Mutating a minibinder against a bacterial fatty acyl CoA synthetase

Target, bacterial fatty acyl CoA synthetase: MLMLLCSAGPLCAASPEPAADPPDPAWILSRIARPGAITTQFVELRDSALLNTPLRLQGRYMRDADATLVREVTAPYHEKITLRGQTATLERDGKQPRTFALARAPELLGLQHAFGALLSGDAAQLQQHYTLSAAGTRQAWQLRLDPRQAAAAQAPVRQIQLYGRGAELRCIETTDDKGQHQRTLLAGAAQAAAQVEDADALAALCRGQPG

Starting binder: MSLKEEIKEVIEELDEYLDNEDEFDEALQLGELFRYEKENLKNAKTKKVRKIIRDARKAMREGRDLREIVRKVRR

All structures and outcomes here are computational predictions, not measurements.

1. How does the starting binder, the first incumbent, respond to E21P in a loop and E32M in helix 2? Result: The modelled interface is about as good, so the incumbent stays. P21 still rests against target R104 but cannot form a salt bridge. M32 gives up a salt bridge to target R46 and a hydrogen bond to Y77, but removes a negative charge beside E79, which may compensate.

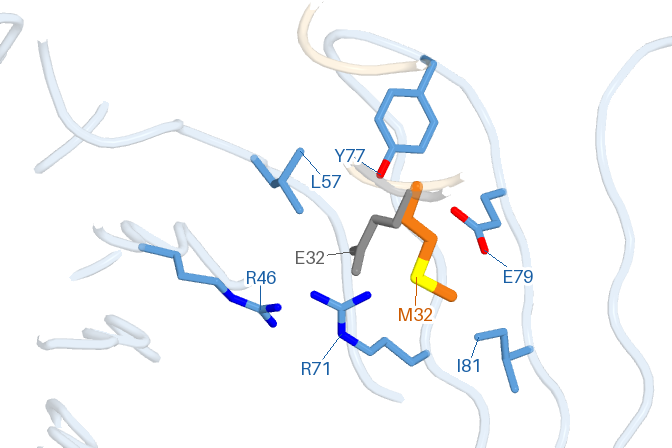
E32M near target R46, Y77 and E79, with the old side chain gray, the new one orange and target residues blue. Here and below, any dashes link polar atoms that lie close in one sampled model; the text goes by what most predictions agree on, which may be fewer bonds.

2. What follows from L18R in helix 1 with F24R and E39D in helix 2? Result: The calculation strongly disfavors them. Binder F24 lay against target F100, R104 and A105, whereas arginine only grazes R104. R18 brings positive charge beside target R92 and R98, and the shorter D39 loses target P76. Repulsion and lost packing probably both contribute.

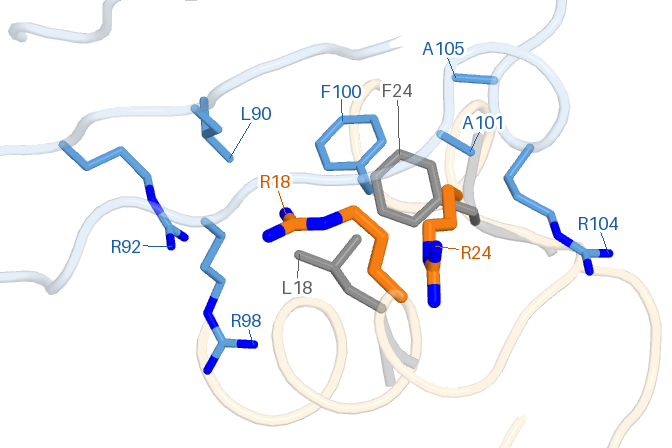
L18R and F24R near target R92, R98, F100 and R104.

3. How do L18Y, Y36F in helix 2 and R71P in helix 4 fare? Result: They are predicted to weaken binding greatly. Y18 hardly reaches target R98. F36 keeps target L51 and L55 but loses L57, P76 and R56, including a hydrogen bond to the R56 backbone. Proline may also disturb helix 4. The pose shifts and helix 1 loses salt bridges, with no single mutation clearly responsible.

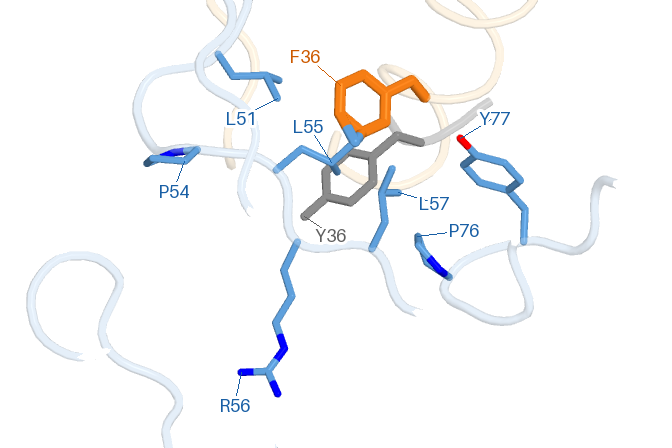
Y36F among target L51, L55, R56, L57 and P76.

4. What about F24W and R35M in helix 2, with V73Y in helix 4? Result: The modelled interface deteriorates. W24 keeps the phenylalanine's partners, but M35 forfeits a salt bridge to target E79, and Y73 loses a backbone hydrogen bond to target A49. These losses may outweigh new polar contacts with target R98 and R104.

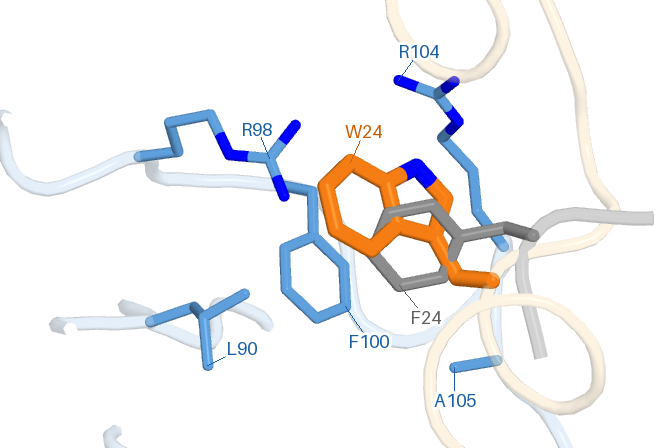
F24W beside target F100, R104 and A105.

5. What happens with F24I and, in helix 3, I52V? Result: The pair is computed to be highly favorable and becomes the incumbent. I24 still meets target F100, R104 and A105, and V52 still meets target L50. Binder D15 gains a salt bridge to target R98, and binder D25 a hydrogen bond to the target L108 backbone. Smaller hydrophobic side chains may let the binder settle better, though neither mutation is tested alone.

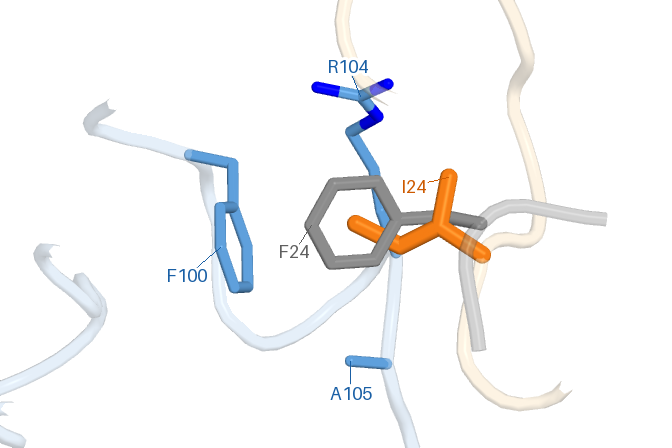
F24I beside target F100, R104 and A105.

6. How does helix 2 take D25Q, Q29I and E32M? Result: The combination is computed to be highly unfavorable. In the incumbent, D25 hydrogen-bonds to the target backbone at E107 and L108, Q29 bonds to target E107, and E32 pairs with target R46 and R71. The variant cannot be placed reliably, so its contacts offer no explanation.

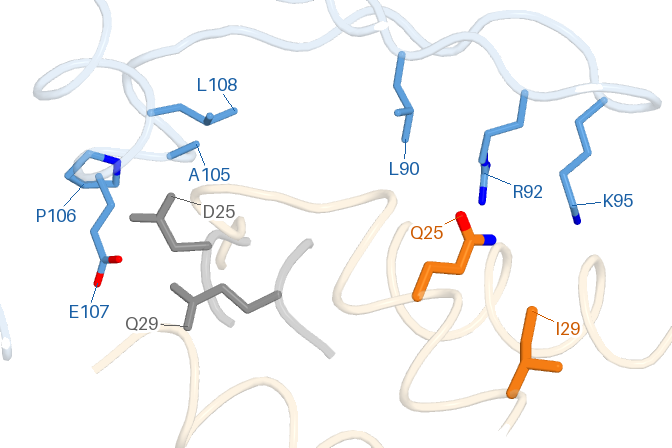
D25Q and Q29I, overlaid on the incumbent's pose, near target P106, E107 and L108.

7. What if E32M comes with neighboring G31L? Result: Binding is predicted to weaken sharply. Binder G31 had no lasting target contact, and the variant's placement is uncertain. Added bulk alongside the loss of E32's charge is only a possible cause.

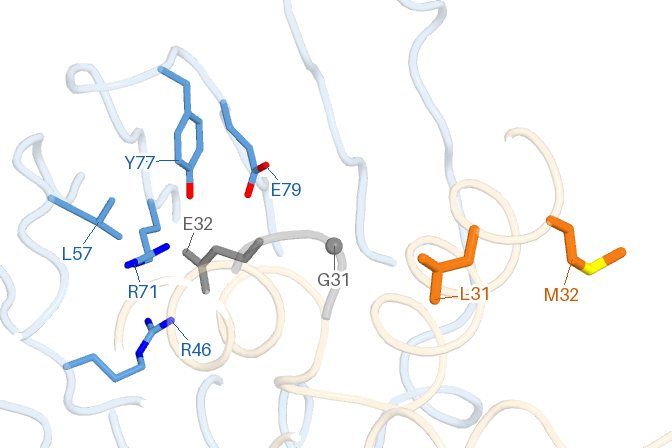
E32M and G31L, overlaid on the incumbent's pose, near target R46, R71 and Y77.

8. What do D25Q, L33Y and E37M do in helix 2? Result: The modelled interface improves, and all three are carried forward. Q25 keeps a hydrogen bond to the target E107 backbone without putting a like charge beside that acid. Y33 exchanges target L50 and L51 for R46, S48 and L55, while M37 gives those two leucines a nonpolar neighbor. Any of these could help. D25Q also appeared in round 6, so context evidently matters.

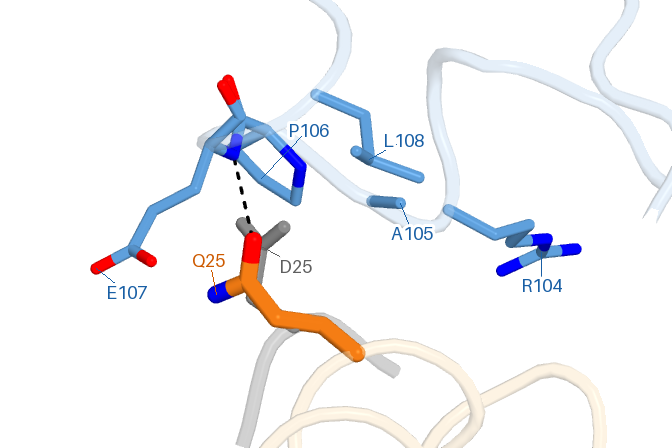
D25Q beside target A105, P106 and E107.

9. How do Q25F, Y36L and the loop mutation N40D compare with the new incumbent? Result: They are disfavored by the calculation. F25 reaches target L108 but drops the hydrogen bond to E107. L36 gains target Y77 while losing L51 and R56, and D40 loses a faint touch on target P76. The new packing seems a poor substitute for the old contacts.

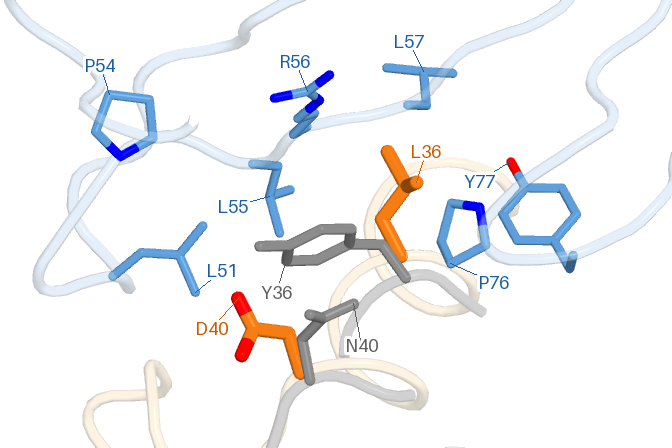
Y36L and N40D near target L51, R56, P76 and Y77.

10. What is the effect of Q29I and E32M on this background? Result: The calculation shows no real preference, and neither is kept. I29 loses the hydrogen bond to target E107. M32 trades salt bridges with target R46 and R71 for nonpolar contact with R46, and still touches L57. Relief of repulsion from target E44 may balance the losses.

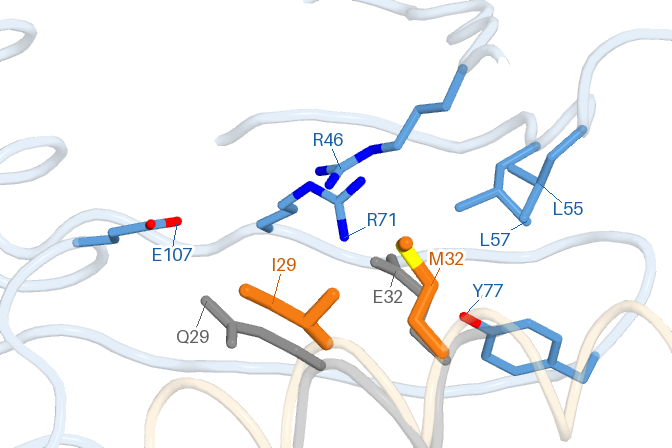
E32M and Q29I near target R46, L57, R71 and E107.

11. And Q29I with T46P in helix 3? Result: Predicted binding is essentially unchanged, so the incumbent stays. Binder position 46 makes no stable target contact before or after. I29 only brushes target E107, suggesting that the glutamine's hydrogen bond is dispensable.

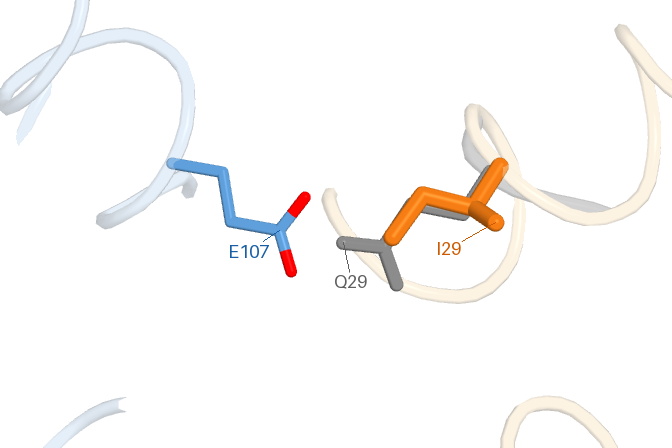
Q29I beside target E107.

12. What comes of D15I in helix 1, with Q25I and E39L? Result: The set is computed to be unfavorable. I15 touches target R92 and R98 but lacks the aspartate's salt bridges to R92 and K95. I25 loses the hydrogen bond to the target E107 backbone, while L39 adds contact with target Y77. Hydrophobic contact apparently fails to repay the lost polar bonds.

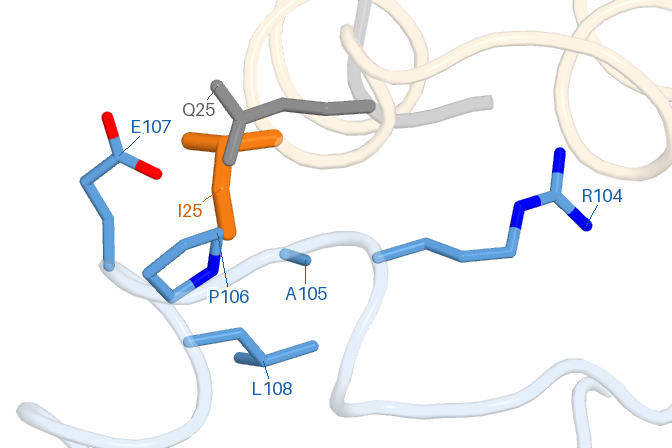
Q25I near target A105, E107 and L108.

13. How do I24L and the loop mutation A44L perform? Result: The modelled interface holds level, and neither is adopted. L24 keeps target F100 but lets go of R104, and L44 skims target L50, L51 and N52 as alanine did. Binder position 24 seems to accept either medium-sized aliphatic side chain.

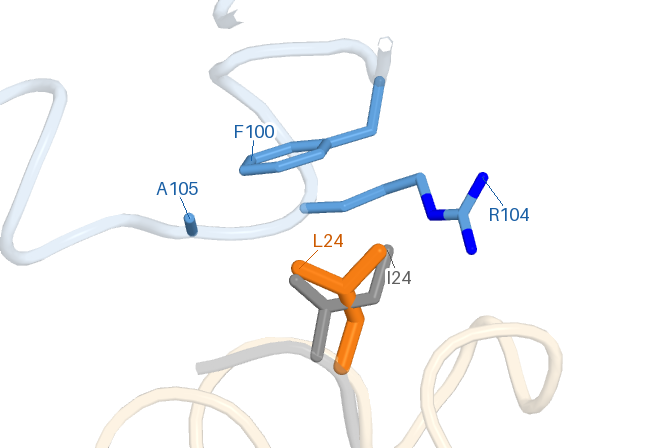
I24L beside target F100, R104 and A105.

14. What does Q29T do together with E32M? Result: The pair is computed to be roughly neutral and is not kept. T29 loses the hydrogen bond to target E107, and M32 lies against target R46, L55 and L57. As in round 10, packing may stand in for the glutamate's salt bridges.

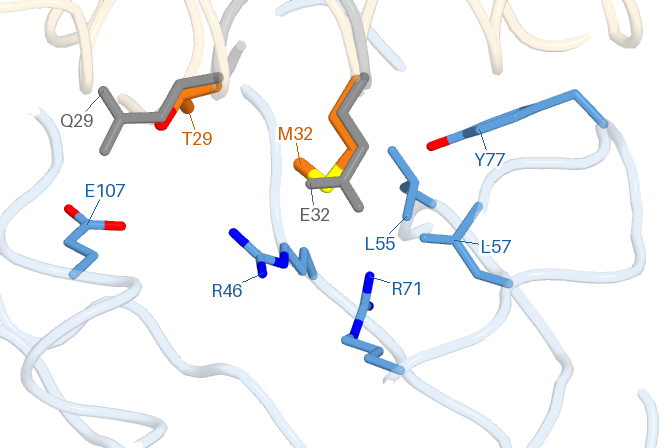
E32M and Q29T near target R46, L55, L57 and E107.

15. How about E32D with Y36I? Result: These mutations are predicted to weaken binding. D32 keeps its salt bridge to target R46 and swaps R71 for R92, but sits near the acidic E79. I36 gains target Y77 and loses L51, R56 and L57. With rounds 3 and 9, this suggests that tyrosine's reach matters.

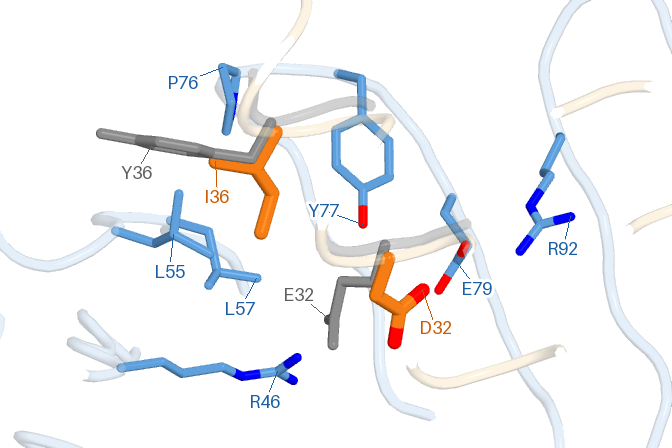
Y36I and E32D near target R46, L55, P76, E79 and R92.

16. What changes with L28V in helix 2 and R75P at the C-terminus? Result: Predicted binding stays about the same, and the incumbent remains. V28 keeps target L90 but loses F100. P75 exchanges a salt bridge to target D177 for contact with D176, Q180 and H181 and a backbone hydrogen bond to R158, perhaps an even trade.

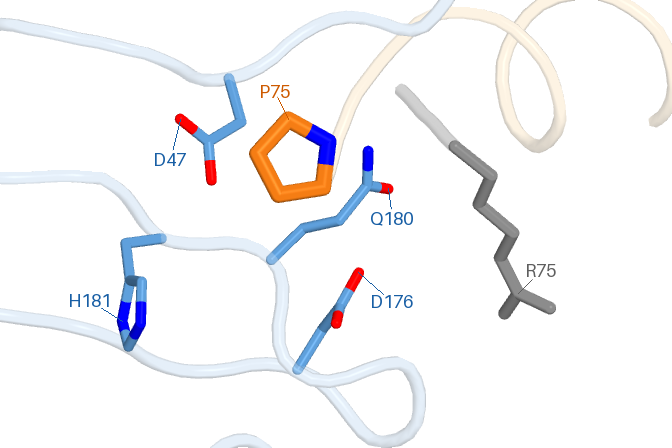
R75P near target D176, Q180 and H181, with the old binder overlaid on the new pose.

The best design comes from round 8 and carries F24I, D25Q, L33Y, E37M and I52V. Its interface is confidently modelled, and the calculation strongly favors it over the start.

Final binder: MSLKEEIKEVIEELDEYLDNEDEIQEALQLGEYFRYMKENLKNAKTKKVRKVIRDARKAMREGRDLREIVRKVRR

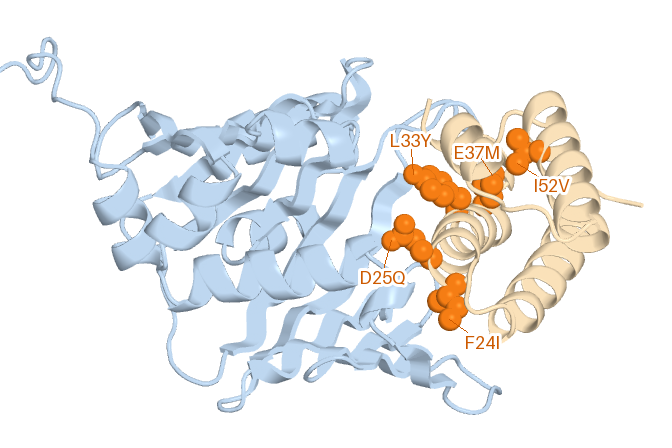
The final complex, with the target pale blue, the binder pale orange and mutated side chains as orange spheres.

The predictions favor an interface centered on binder helix 2, although every preference is inferred from grouped mutations. They favor a medium aliphatic side chain at 24 against target F100, a neutral hydrogen-bonding one at 25 beside target E107, and tyrosines at 33 and 36 around target L55. Nonpolar binder residues at 37, 49, 52 and 73 cover target L50, while binder N43 hydrogen-bonds to target N52 and T53. Acids at binder 12, 15 and 19 complement target R92, K95 and R98.

Binder positions 29 and 32 are more permissive, though methionine at 32 is at best neutral and appears in both variants lacking a reliable pose. The predictions argue against arginine or tyrosine at 18, arginine or tryptophan at 24, hydrophobic replacements at 15 and 25, and giving up the tyrosine at 36.